The target is a non-heme iron oxygenase ferredoxin subunit from Pseudomonadota.

Target sequence: MSAWTDIGAAADLADSARLLAEIDGYYLQCVQVGGDLYAFEDRCTHDDAPLDDAEIEGREIICPRHGSRFCLRTGAALTPPAYEPLRIFEVRQHGDRIEVRAP

Starting nanobody, numbered sequentially along the chain: EVQVVESGGGLVQPGGSLRLSCAASGFGFNEFISRMAWYRQAPGNQHERVAIIFIGGSTDYRDSVKGRFTISRDNAKNTGYLQMNSLKSEDTAVYYCATLVLRAGRYRIAKKYWGQGTQVTVSS

Co-folded model of the target and the binder:
Amino acid sequence: MSAWTDIGAAADLADSARLLAEIDGYYLQCVQVGGDLYAFEDRCTHDDAPLDDAEIEGREIICPRHGSRFCLRTGAALTPPAYEPLRIFEVRQHGDRIEVRAP
Amino acid sequence: EVQVVESGGGLVQPGGSLRLSCAASGFGFNEFISRMAWYRQAPGNQHERVAIIFIGGSTDYRDSVKGRFTISRDNAKNTGYLQMNSLKSEDTAVYYCATLVLRAGRYRIAKKYWGQGTQVTVSS
Repeated sequence: MSAWTDIGAAADLADSARLLAEIDGYYLQCVQVGGDLYAFEDRCTHDDAPLDDAEIEGREIICPRHGSRFCLRTGAALTPPAYEPLRIFEVRQHGDRIEVRAP
Repeated sequence: EVQVVESGGGLVQPGGSLRLSCAASGFGFNEFISRMAWYRQAPGNQHERVAIIFIGGSTDYRDSVKGRFTISRDNAKNTGYLQMNSLKSEDTAVYYCATLVLRAGRYRIAKKYWGQGTQVTVSS
């Protein structure tokens, strides 16, 4: 069972800021949308493009290179050209900290 | 608070050139520009990213502008540029600079800042 890792302050997610971290060799980002936390690998599964500047619409993140959309909750690739889901990390707020854990 | 200001837009004939500038200021402690990107939006369309440059100098372009547009940055001045050559009517849009700013430290915080836009009109 993986341990929870502190990746930053909950206050640092204000104003659409994102937390970036490296855990167990994965680069991930954490975002807050509508009061919900999401953590996922910072990599489009189509072409390995980073997603840290990608737009978020509703609960979907959009790869800026070829427009693949992914569900933030499940990681599912919703539109081509990506077919593989994003890796999802468990995320929680513990006190004033944001913590993540590999599944 | 980081602020981003675009300049250099205008009216130009097809085949002409323009150079857009993106000046960023107001950085806090340990903040720096990781990426600068140019987006554009024509009336009735969703905006689209046309070019991006990373802090290390690597670049990526939308296919429709490859060979015509060149993105560059001057890290000492926190300024990016978009050289637009061989302009076409379909390049008419408001152009926006977006900067991804990182705060370095024990963990990293990323935030994207947008300018107000500069109009580019390509017309006879």

Nothing here was tested in an assay; both the structures and the effects on binding are a model's predictions.

## Round 1: G105R/I109P/A110S

In the model, G105R/I109P/A110S appeared to compromise binding severely, leaving no reliable pose. In the binder's CDR3, G105 had made no lasting contact, but I109 had rested on target D12, and A110 had paired its backbone with target R18 while packing against L20. A proline could well distort that strand pairing, though it was not tested alone. The starting design remained the template.

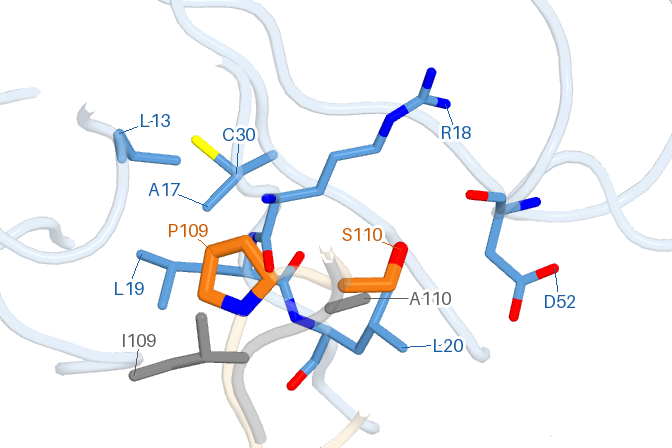
I109P and A110S are overlaid on the earlier pose near target A17, R18 and L20, with old side chains gray, new ones orange and target residues blue. These views use one predicted model apiece and draw its polar contacts as dashes; the discussion ignores those that don't recur across predictions.

## Round 2: L102I/Y107Q/K111H

L102I/Y107Q/K111H rendered the nanobody a much weaker predicted binder, with no convincing placement. L102 had only grazed target L20, whereas Y107 had covered target I7, G8 and L19 and hydrogen-bonded to D12, and K111 had formed a salt bridge with target D15. Giving up an aromatic ring and a positive charge together probably cost too much.

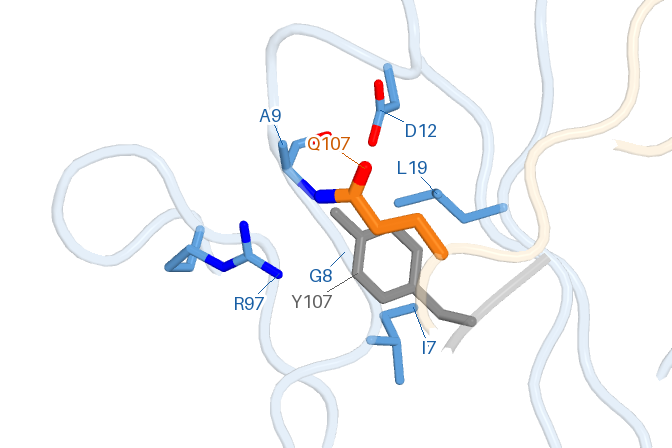
Y107Q is overlaid on the earlier pose beside target I7, G8, D12 and L19.

## Round 3: L100Y/I109N

The outcome of L100Y/I109N was a large loss of predicted binding, and the complex could not be modelled with confidence. L100 had packed against target D52, and I109 against target D12. Tyrosine may have been too bulky for the first site, or asparagine too short and polar for the second.

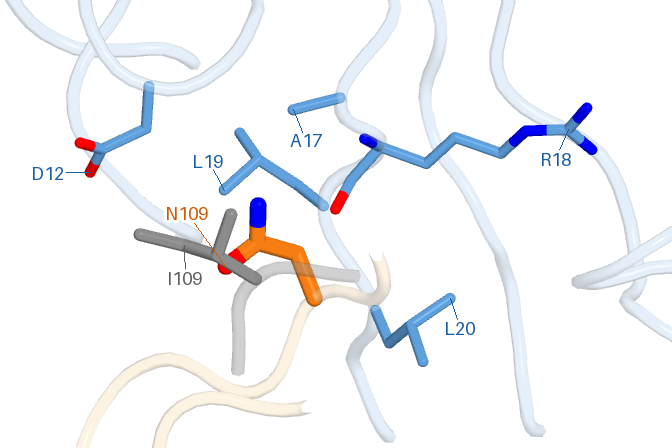
I109N is shown on the earlier pose near target D12, A17 and R18.

## Round 4: L102I/R108S

L102I/R108S improved predicted affinity and gave a new template. The contacts do not explain why. Residue 102 still brushed target L20, and S108 kept the backbone hydrogen bond to L20, which needs no particular side chain. Binder Y107 even lost its hydrogen bond to target D12 and its packing on L19.

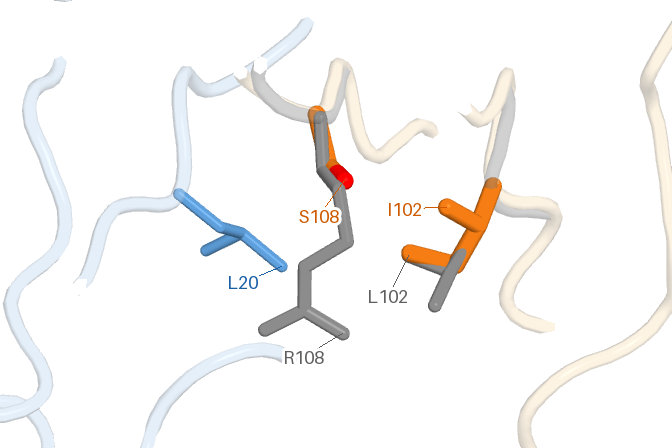
R108S and L102I are shown with target L20.

## Round 5: S108R/K112Y

With S108R/K112Y, predicted binding went down sharply and no credible pose emerged. K112 had lain against target D53 and hydrogen-bonded to its backbone. Because the starting design had accommodated R108, suspicion falls on the tyrosine, which put a rigid, neutral ring in place of a flexible cation beside an acidic loop.

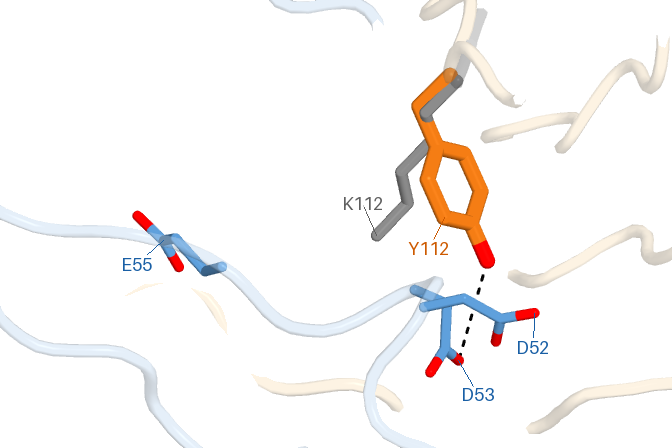
K112Y is shown near target D52, D53 and E55.

## Round 6: F29S/S108G/K112R

F29S/S108G/K112R appeared to compromise modelled binding and was dropped. Residue 29 had no steady contact either way, G108 kept the backbone bond to target L20, and Y107 regained target D12 and L19. R112 still bonded to the backbone of target D53 but came close to target R18. That repulsion, or a strand loosened by glycine, might account for the loss.

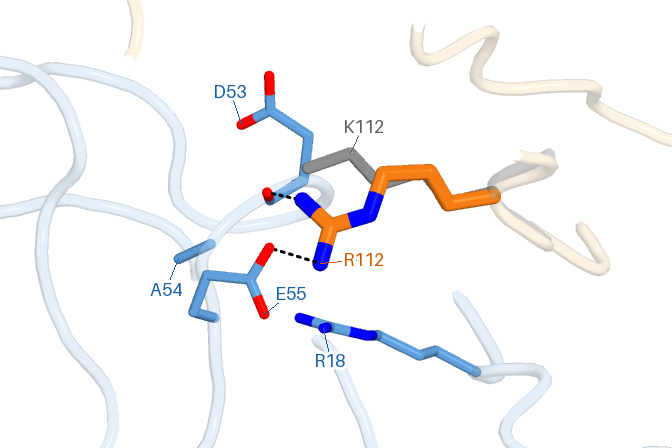
K112R is shown with target R18, D53 and E55.

## Round 7: A110W/K112Y

A110W/K112Y rendered the binder far less potent in the prediction, with no dependable pose. A110 had sat against target L20, its backbone bonded to R18, and so close an approach probably leaves little room for tryptophan. The already suspect K112Y could equally have been responsible.

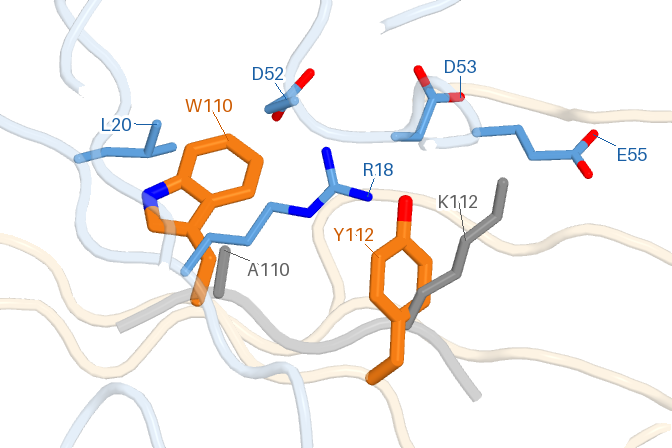
A110W and K112Y are shown among target R18, L20, D53 and E55.

## Round 8: S108I/A110W

The computed outcome of S108I/A110W was a heavy loss of binding, again without a trustworthy complex. Both swaps fell on residues that had paired with the target strand, S108 with L20 and A110 with R18. A second failure, this time with K112 intact, strengthened the case against bulk at 110, although the isoleucine cannot be cleared.

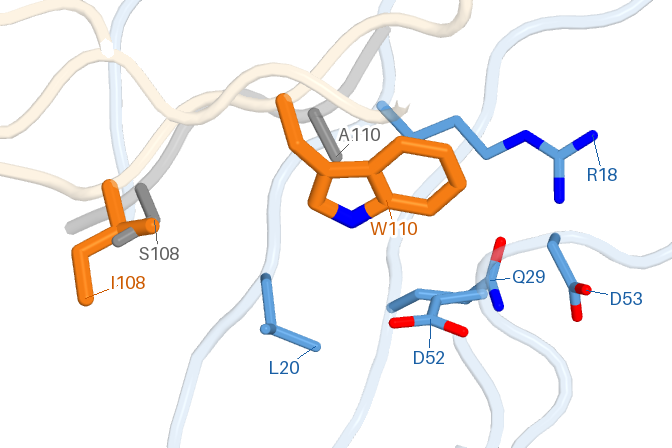
A110W and S108I are shown near target R18, L20 and Q29.

## Round 9: I102L/K112R

I102L/K112R weakened predicted affinity, yet both positions kept their contacts, 102 with target L20 and 112 with target D53. Elsewhere, binder R35 gained packing on D53 and binder F54 lost it on target P50, which offers no clear explanation. Both designs carrying R112 had now fallen short, hinting that positive charge alone does not replace lysine, but the reversal at 102 may also have mattered.

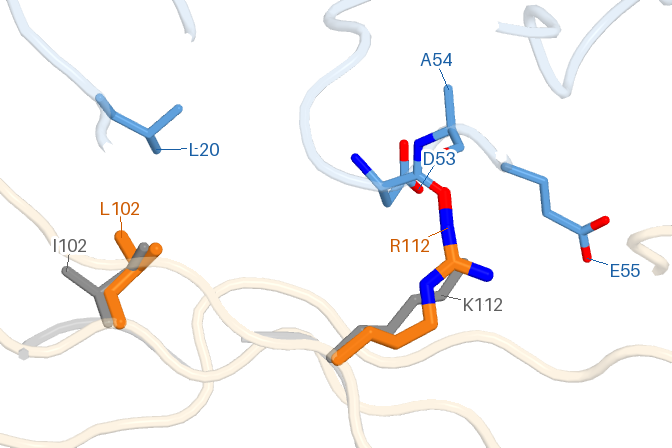
K112R and I102L are shown with target L20, D53 and E55.

## Round 10: R35H/K111Q

Modelled binding fell steeply with R35H/K111Q, and the binder could not be placed reliably. R35, in CDR1, had formed a salt bridge with target D52, while K111 had leaned on target D15. Histidine is mostly uncharged and glutamine is neutral, so the pair plausibly removed attraction to two separate acidic spots.

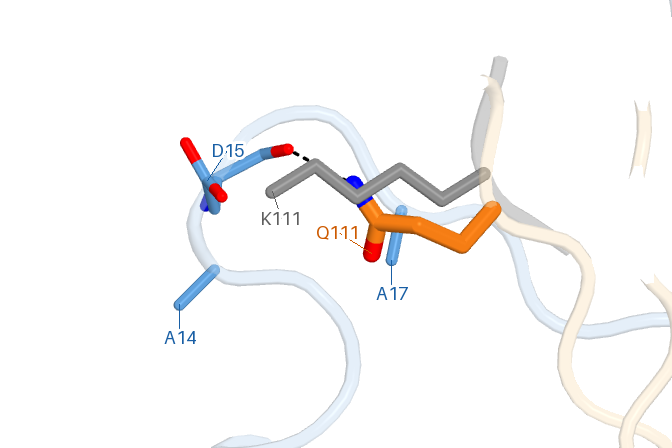
K111Q is shown beside target A14, D15 and A17.

## Round 11: F29S/I52V/F54Y

F29S/I52V/F54Y appeared to boost binding in the model, and all three swaps entered the template. Their own contacts were sparse: S29 made no steady one, V52 lost a faint touch on target D53, and Y54 only skimmed target P50 and R65 where phenylalanine had packed on P50.

The benefit may have been indirect. Binder R35 added packing and a salt bridge with target D53, and Y107 gained a hydrogen bond to the backbone of target A9. Perhaps the changes in CDR2 let R35 settle between the two aspartates, but no single swap can be credited.

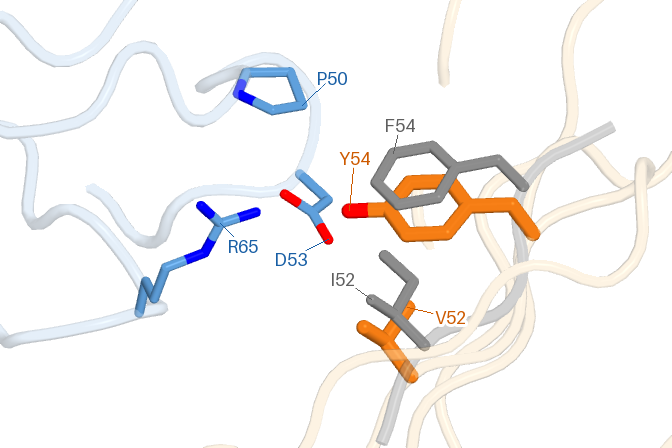
F54Y and I52V are shown with target P50, D53 and R65.

## Round 12: S108F/I109M/K112D

S108F/I109M/K112D made for a less potent predicted binder. F108 held the backbone bond to target L20, and M109 extended its packing from target D12 to A17. However, the template's K112 had both bonded to the backbone of target D53 and formed a salt bridge with E55, whereas D112 hardly reached D53. Binder R35 also lost its bridge to target D52, and Y107 traded hydrogen bonds with target A9 and D12 for one with D6. A short carboxylate facing an acidic loop seems the likeliest culprit.

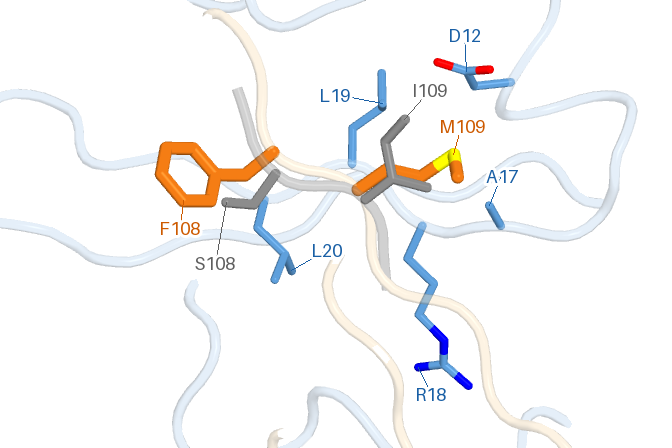
I109M and S108F are shown near target D12, A17 and L20.

## Round 13: Y107F/S108D/K112Y

The result of Y107F/S108D/K112Y was a large predicted loss, with no well-defined pose. In this template Y107 lay on target I7, G8 and L19 and hydrogen-bonded to A9 and D12. Phenylalanine removed its hydroxyl, D108 brought negative charge toward an acidic target, and Y112 gave up the bridge to target E55. Every design with K112Y had fared badly, though always alongside other swaps.

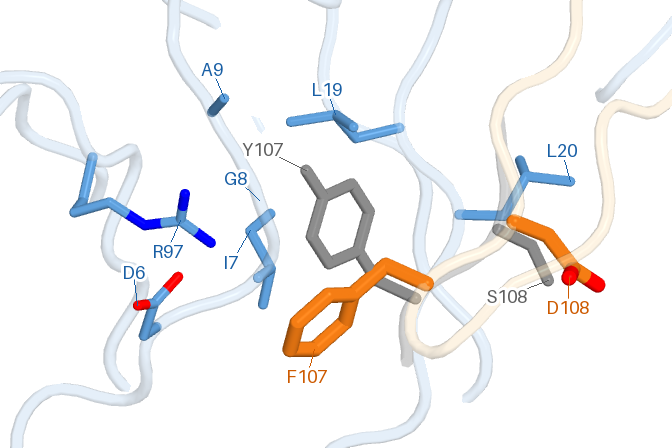
Y107F and S108D are shown with target I7, G8, A9, L19 and L20.

## Round 14: R103L/Y107E

R103L/Y107E lowered computed affinity and was not kept. Leucine at 103 abandoned the salt bridge to target D12. E107 found a new bridge to target R97, but it sat near the like-charged D6 and retained only G8 of the tyrosine's former partners. The new ion pair apparently could not repay those losses.

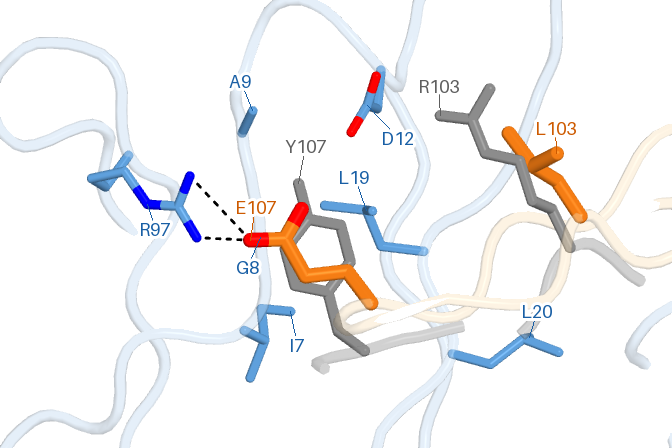
Y107E and R103L are shown among target G8, D12, L19 and R97.

## Round 15: S108Y/I109R

Predicted binding went up with S108Y/I109R, which became the template. Y108 kept the backbone bond to target L20 and now packed against that leucine too. R109 lay along target D12 and A17 and hydrogen-bonded to the D12 backbone, a natural fit for a long aliphatic stem with a donor at its tip. These gains seem to have outweighed a shift in binder Y107, which picked up target D6 but lost L19 and its bonds to A9 and D12.

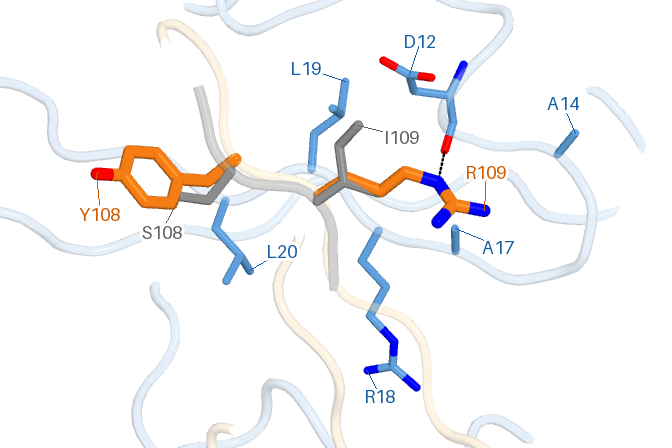
I109R and S108Y are shown beside target D12, A17 and L20.

## Round 16: R35W/D60T/L100H

R35W/D60T/L100H appeared to damage predicted binding badly, so the template stood. W35 still packed on target D53 but lost the bridges to D52 and D53, T60 lost the bridge to target R65, and H100 merely grazed D52 where leucine had covered both aspartates. Binder R109, K111 and K112 each shed a contact as well. New framework contacts, from Y39 to target E55 and R49 to the D53 backbone, were apparently no substitute for the missing charge pairs.

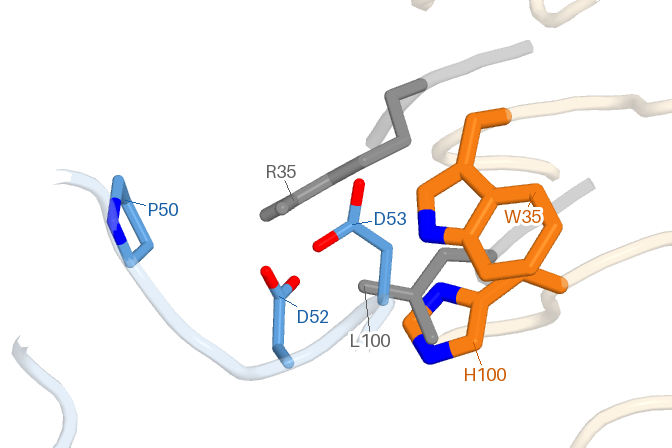
R35W and L100H are shown with target P50, D52 and D53.

## The best design and what the predictions favor

The best design came from round 15 and carried F29S/I52V/F54Y/L102I/R108Y/I109R relative to the start. It was predicted to bind far better than the starting nanobody, with moderate confidence in the modelled interface.

Final sequence: EVQVVESGGGLVQPGGSLRLSCAASGFGSNEFISRMAWYRQAPGNQHERVAVIYIGGSTDYRDSVKGRFTISRDNAKNTGYLQMNSLKSEDTAVYYCATLVIRAGRYYRAKKYWGQGTQVTVSS

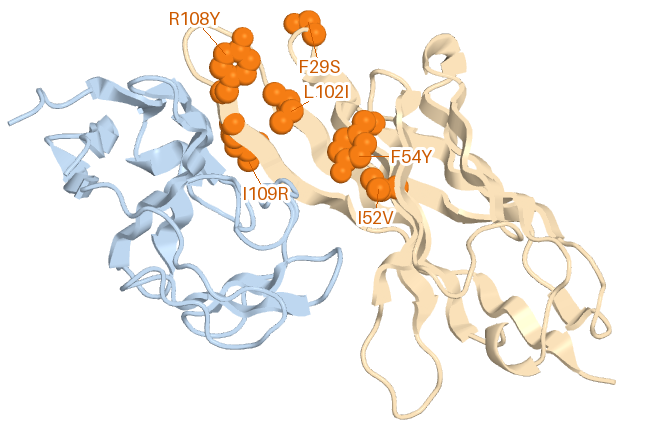
The final complex is shown with the target pale blue, the binder pale orange and side chains that differ from the start as orange spheres.

The predictions favor a binder that meets this target's acidic residues with long, positive side chains: R35 and R49 at target D52 and D53, K112 at D53 and E55, R103 and R109 at D12, and K111 at D15. Binder D60 supplies the opposite pairing with target R65, and L100 packs over D52 and D53.

They also favor a CDR3 that pairs with the target strand at L20 and R18 through the backbones of residues 108 and 110. Tyrosine at 108 adds packing there, alanine suits 110, and Y107 lays a ring across target D6 to G8.

Because swaps always came in groups, the cautions are inferences. The predictions argue against proline or asparagine at 109, tryptophan at 110, replacing Y107 or K112, and neutralizing the charges that face the target's acidic loops.